Client: The target is a PqqD family protein from Gammaproteobacteria.

Target sequence: MEHAHYFKRNAVYKAEGESISVVNVHENNTLTPLDPWMAMVVSLADGQHTIAQLIQHITALYPEGAPDNLVETIESVITRLIESEVIELTVRPSLLPYYLRMPMDEQDPKQATEMMIKDGFIQSELKQ

Starting binder: MSEAERIFEEAKEILRKNAKTKEEFLKELKIFKKRYKNKISPEEFNFVTLRLGRLKKDPKFWRR

In silico complex, binder last:
Amino acid sequence: MEHAHYFKRNAVYKAEGESISVVNVHENNTLTPLDPWMAMVVSLADGQHTIAQLIQHITALYPEGAPDNLVETIESVITRLIESEVIELTVRPSLLPYYLRMPMDEQDPKQATEMMIKDGFIQSELKQ
Amino acid sequence: MSEAERIFEEAKEILRKNAKTKEEFLKELKIFKKRYKNKISPEEFNFVTLRLGRLKKDPKFWRR
Repeated sequence: MEHAHYFKRNAVYKAEGESISVVNVHENNTLTPLDPWMAMVVSLADGQHTIAQLIQHITALYPEGAPDNLVETIESVITRLIESEVIELTVRPSLLPYYLRMPMDEQDPKQATEMMIKDGFIQSELKQ
Repeated sequence: MSEAERIFEEAKEILRKNAKTKEEFLKELKIFKKRYKNKISPEEFNFVTLRLGRLKKDPKFWRR
């Protein structure tokens, strides 16, 4: 895994405290809760930070130094998030669209829906 | 409650009772790590120890 790559959200999410659920906007906004590691990574996935920066940030949170397998843990979490299409890696920093930039609760629902349709993230219900 | 959540809450309570300084916190944390390292997955254990590290820096934890 290339640590110079950036990681960004590809899914709408809800946050309640430190808990995060992915919102399936294609299936009536059904929620899939994320485990704590996945929630932490998704909460930081703004497209403006590299995996190396993520590892450095988390390493600093351990009072006696990080565990030897921390990098393996973070890479495993990122891989699972990529496989479920919740995040994506990019070579360059990217600006998230409005509906991925902040938790769903903080969005204007009409603006979010219009922008999703405009971007092709969802389809208009009138599409035949 | 998950096993990881139960272990975190137990460790938090022990640390509140037994650790009055940051040095004592680190001593108790080492004992906790030896006791519980193999009771949950390495991924869960790494997150529990991260959460306990956050408590050391949290002024609310030390307030009593």

Consultant: All the structures and binding effects we discuss are computed, not measured in a laboratory.

Client: What does K30Y, in the binder's second helix, do?

Consultant: Predicted binding is weaker than for the starting design. Lys30 only grazes the target's Glu64, and the tyrosine mutant cannot be placed reliably on the target. So faint a contact does not explain the loss.

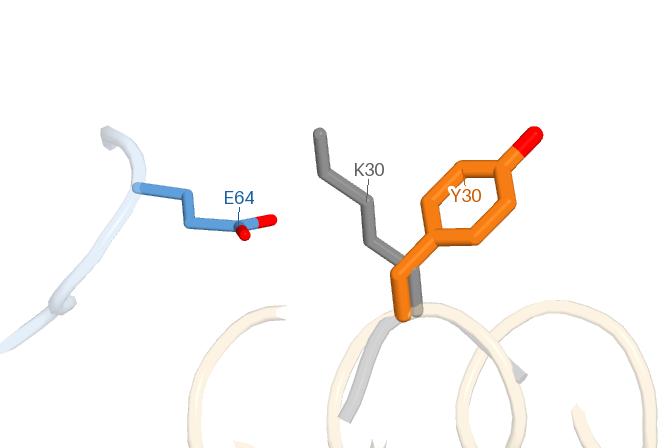
K30Y overlaid on the earlier pose near target Glu64, with the old side chain gray, the new one orange and target residues blue. These views use one predicted model apiece and draw its polar contacts as dashes; some don't hold up in repeat predictions, and the text doesn't count them.

Client: What about F47M with R54T, in the third helix?

Consultant: The pair is computed to be unfavorable. Phe47 rests against the target's Pro36, Trp37 and Met40, while Arg54 forms a salt bridge with its Glu18. The mutant, which has no dependable pose, gives up both ring and charge, so either could matter.

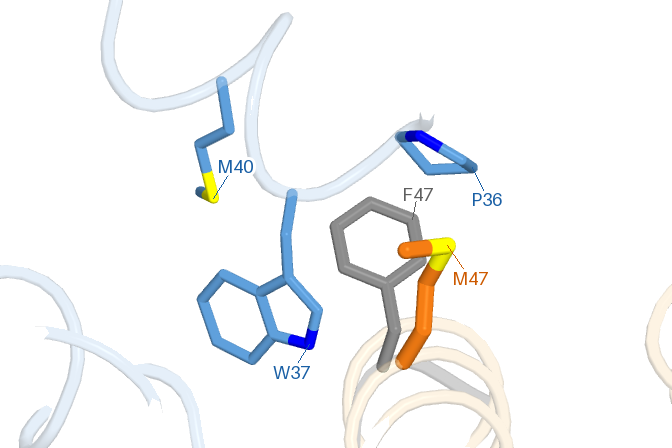
F47M overlaid on the earlier pose, with target Pro36, Trp37 and Met40.

Client: And F47L alone?

Consultant: The predicted effect is negative. Leucine stays hydrophobic, but may lack the flat surface that suits the target's Pro36 and Trp37. Its own contacts are uncertain.

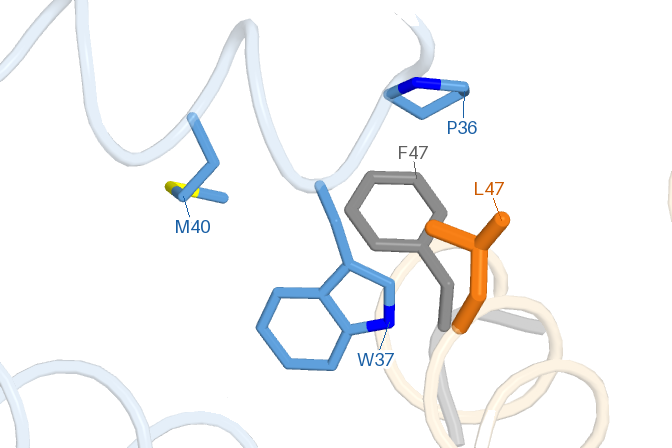
F47L beside target Pro36, Trp37 and Met40.

Client: How does F47I compare with the starting design?

Consultant: It also weakens predicted binding, with no clear placement. Isoleucine branches near the backbone and probably cannot cover this patch as phenylalanine does.

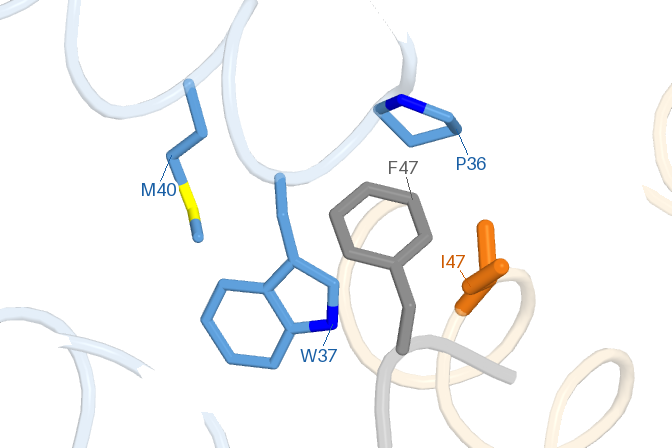
F47I beside target Pro36, Trp37 and Met40.

Client: Suppose F47Y comes with L50W, one helical turn along?

Consultant: That is computed to be unfavorable. Leu50 nestles among the target's Trp37, Met40, Leu61 and Tyr62. Tryptophan might crowd them, and tyrosine brings a hydroxyl to a nonpolar patch, but the pose is uncertain and the effects cannot be separated.

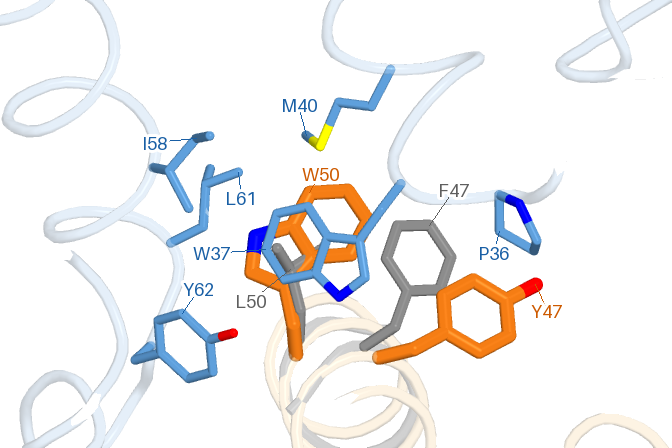
L50W and F47Y overlaid on the earlier pose, with target Pro36, Trp37, Met40, Ile58, Leu61 and Tyr62.

Client: What happens with L50P?

Consultant: Predicted binding is weaker, and no reliable complex emerges. Proline lacks leucine's reach and cannot donate a backbone hydrogen bond, so it may disturb both the packing and the third helix.

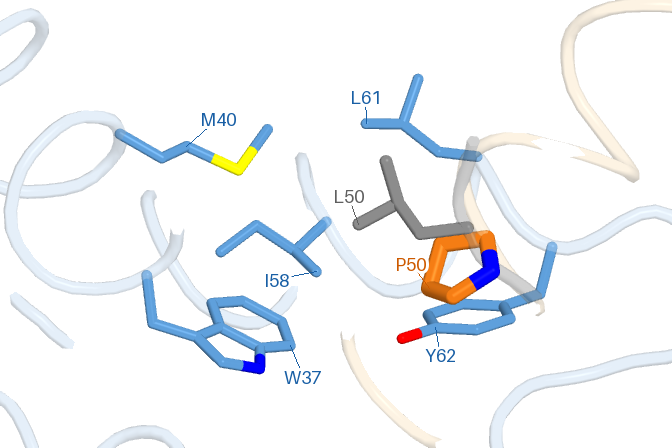
L50P overlaid on the earlier pose, with target Trp37, Met40, Ile58, Leu61 and Tyr62.

Client: And L26Y, in the second helix, with L50D?

Consultant: Their predicted effect is negative. Leu26 lies against the target's Pro63, and neither replacement can be positioned with confidence. Burying aspartate's charge in Leu50's hydrophobic surroundings is plausibly costly, though Tyr26 may contribute.

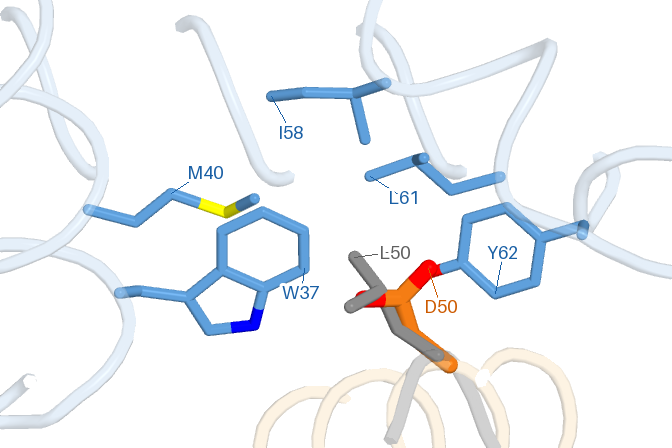
L50D overlaid on the earlier pose, with target Trp37, Met40, Ile58, Leu61 and Tyr62.

Client: What does K57R do in the third helix?

Consultant: It is computed to be unfavorable. Lys57 hydrogen-bonds to the backbone of the target's Ala60. Arginine keeps the charge with a different shape, but without a trustworthy pose the cause remains open.

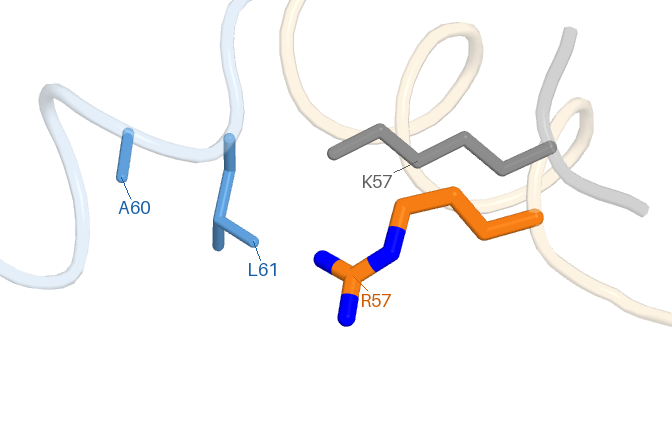
K57R beside target Ala60 and Leu61.

Client: How about L26H?

Consultant: Predicted binding weakens, so the starting design remains the best so far. Histidine's contacts are unresolved, but being more polar than leucine, it may suit the target's Pro63 less well.

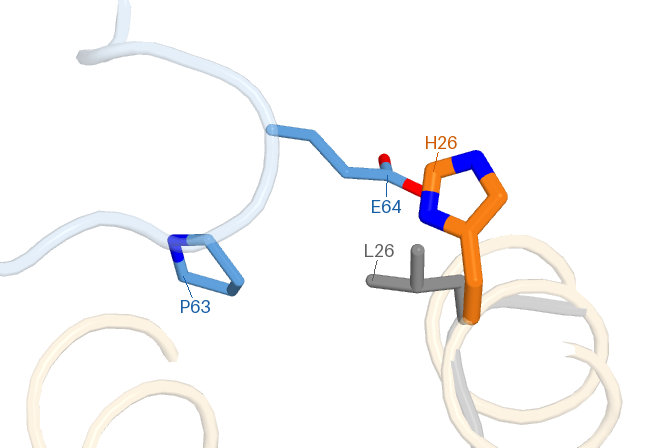
L26H overlaid on the earlier pose, with target Pro63 and Glu64.

Client: And F47W?

Consultant: The predicted effect is negative, with no settled pose. Tryptophan is aromatic but larger, which suggests that the target's Pro36, Trp37 and Met40 prefer phenylalanine's particular size and shape.

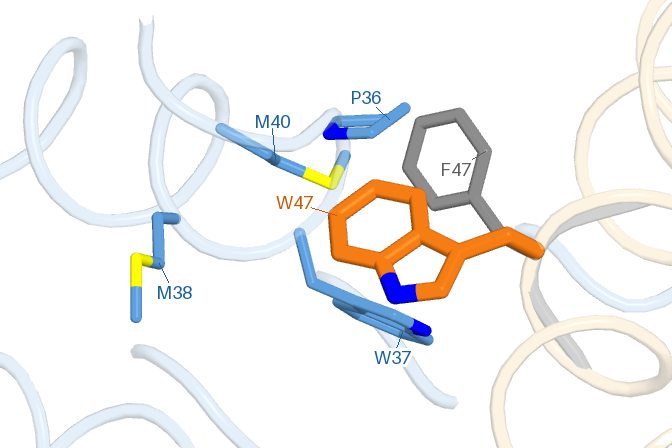
F47W overlaid on the earlier pose, with target Pro36, Trp37, Met38 and Met40.

Client: What about K33R, in the second helix, with R54K?

Consultant: Predicted binding is much stronger, making this the best design so far. Lys33 forms a salt bridge with the target's Glu64. Arg33 keeps it, packs against that glutamate and hydrogen-bonds to the backbone of the target's Gly65. Lys54 loses Arg54's bridge to the target's Glu18 and merely brushes its Met40.

Elsewhere, the binder's Leu29, Glu43 and Lys56 gain packing against the target's Glu64, Thr73 and Pro63, respectively. Arginine's several hydrogen-bond donors may hold this loop better, but neither substitution can be credited alone. Both carry forward.

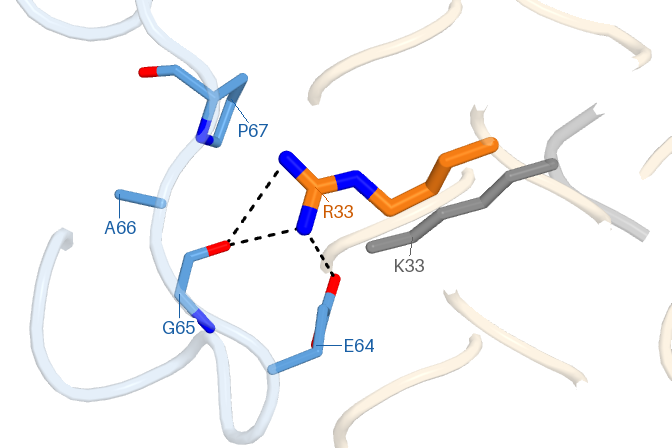
K33R beside target Glu64, Gly65, Ala66 and Pro67.

Client: On that design, what does K27R do?

Consultant: Predicted binding is essentially unchanged, and the substitution is not kept. Neither side chain at this second-helix position makes lasting contact with the target.

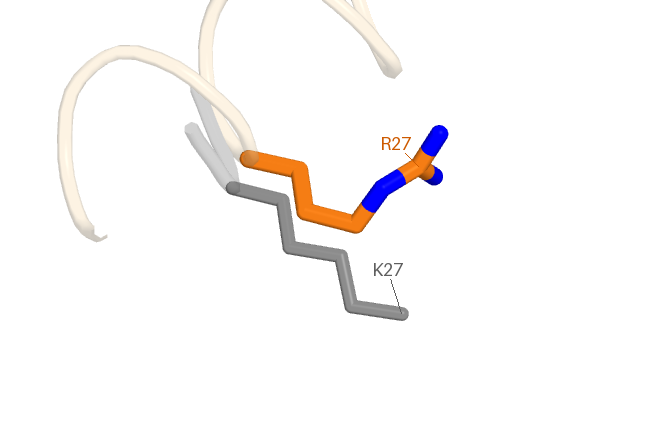
K27R, with no target residue close enough to draw.

Client: And L29K with E43K, in the second and third helices?

Consultant: The predicted effect is strongly negative. Leu29 touches the target's Glu64. Glu43 lies against the target's Trp37 and Thr73, with a backbone hydrogen bond to that tryptophan and a salt bridge to its Arg80. Lys43 could repel that arginine despite easing repulsion from the target's Asp35. However, the mutant has no reliable placement, and Lys29 may share the blame.

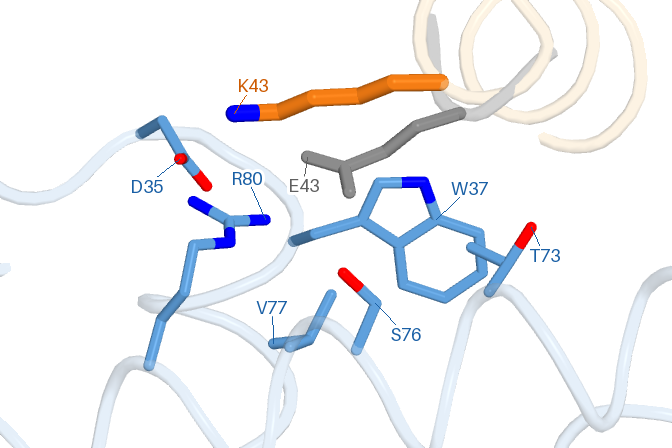
E43K overlaid on the earlier pose, with target Asp35, Trp37, Thr73 and Arg80.

Client: What about A11G, in the first helix?

Consultant: It is computed to be favorable and joins the best design so far. Neither alanine nor glycine steadily touches the target, and glycine usually destabilizes helices, so the gain is unexplained.

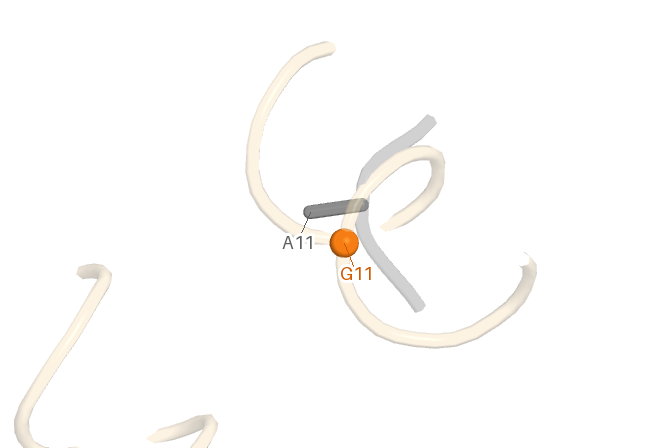
A11G, with no target residue close enough to draw.

Client: How does K56F, in the third helix, fare?

Consultant: The predicted effect is positive, and it carries forward too. Both Lys56 and Phe56 lean on the target's Pro63. An aromatic face probably matches the nonpolar proline ring better than a flexible, charged chain does.

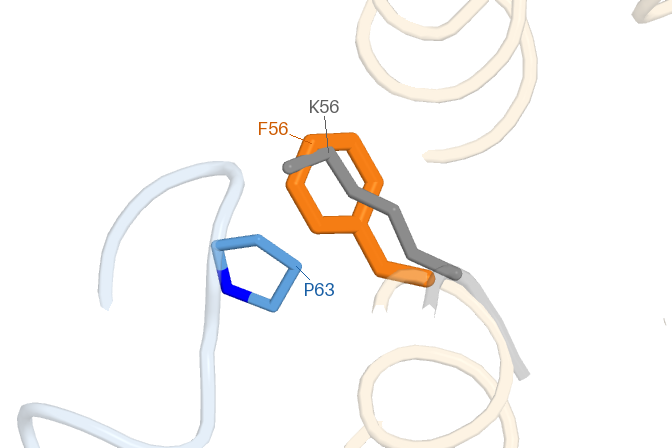
K56F beside target Pro63.

Client: And F47E with G53S, in the same helix?

Consultant: Predicted binding is far weaker than for the best design so far. There, Phe47 covers the target's Pro36 and Trp37, whereas Glu47 retains only the proline. Gly53 skims the target's Leu61 and Pro63, while Ser53 meets its Tyr62 and hydrogen-bonds to its Glu64.

The binder's Lys37 gains a salt bridge to target Asp68, and the binder's Phe45 and Asn46 gain packing against target Pro67 and Trp37, respectively. Binder Glu43 loses target Thr73. A charge in the hydrophobic patch may outweigh the additions, though serine's part is not isolated.

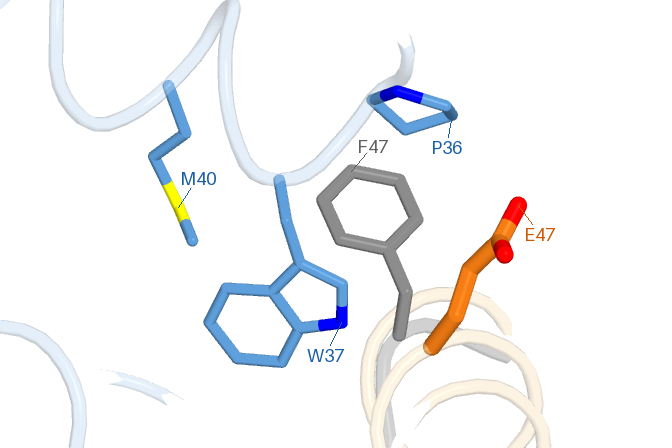
F47E beside target Pro36, Trp37 and Met40.

Client: What does N46F, also in the third helix, do?

Consultant: It is computed to be highly unfavorable. Asn46 sits against the target's Pro67, makes a backbone hydrogen bond with its Tyr62, and hydrogen-bonds to its Asn69 and Thr73. Phenylalanine's bulky, nonpolar side chain presumably disrupts this network, though its placement is uncertain.

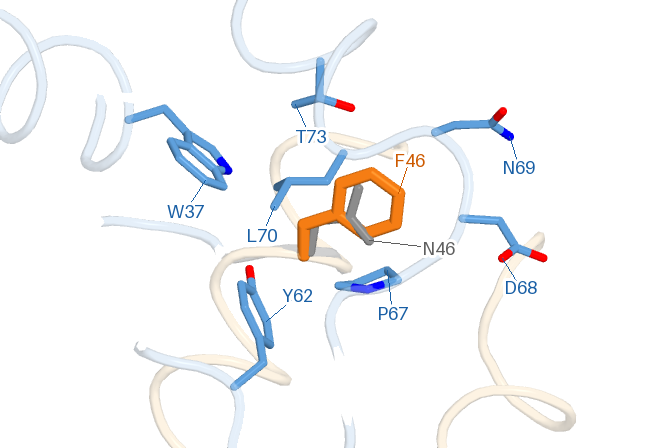
N46F overlaid on the earlier site's target residues, including Tyr62, Pro67, Asn69 and Thr73.

Client: And E43L with F47I?

Consultant: Predicted binding is much weaker, with no convincing pose. Leu43 cannot form the salt bridge to the target's Arg80, and Ile47 removes the ring beside its Pro36 and Trp37. F47I alone is unfavorable in the starting design, but each substitution's share here is unknown.

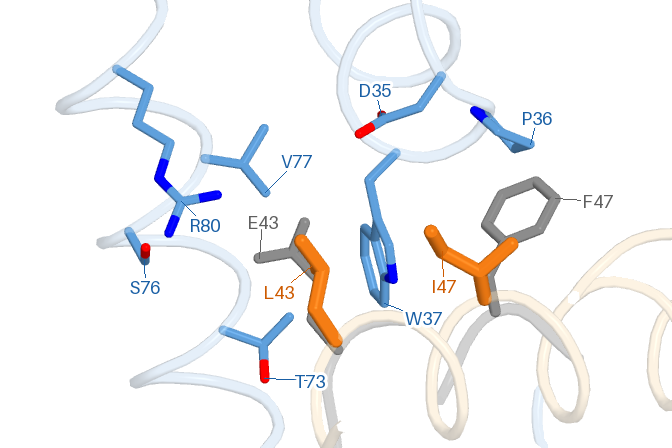
E43L and F47I with target Asp35, Pro36, Trp37, Thr73 and Arg80.

Client: Which design is best overall?

Consultant: The one carrying A11G, K33R, R54K and K56F. Its predicted binding is much stronger than the starting design's, and its interface is modelled with confidence.

Final binder: MSEAERIFEEGKEILRKNAKTKEEFLKELKIFRKRYKNKISPEEFNFVTLRLGKLFKDPKFWRR

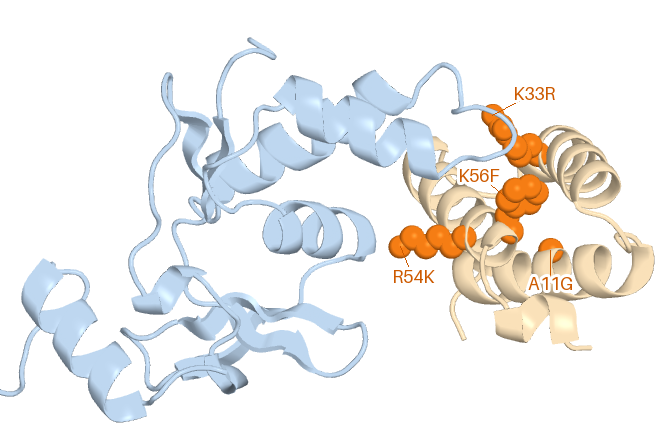
The final complex, with the target pale blue, the binder pale orange and side chains that differ from the start as orange spheres.

Client: What does this target want from a binder?

Consultant: The predictions favor a hydrophobic center, with the binder's Phe47 against target Pro36 and Trp37, and its Leu50 among target Trp37, Met40, Leu61 and Tyr62. Beside it, they favor a small hydrogen-bonding residue, binder Asn46, and an acidic one, binder Glu43, facing target Arg80, although position 43 changes only in paired substitutions.

Along the target's loop, Pro63 suits the binder's nonpolar Leu26 and Phe56. Target Glu64 is flanked by the binder's Leu26, Leu29 and Lys30 and bridged by its Arg33, which is favored together with Lys54. Binder Gly11 is favored for no evident reason.

The predictions argue against replacing Phe47, even with other hydrophobic residues, and against proline at 50, phenylalanine at 46, histidine at 26, tyrosine at 30 or arginine at 57. Paired mutants also caution against charge or extra bulk in the hydrophobic center, even when contacts are gained elsewhere.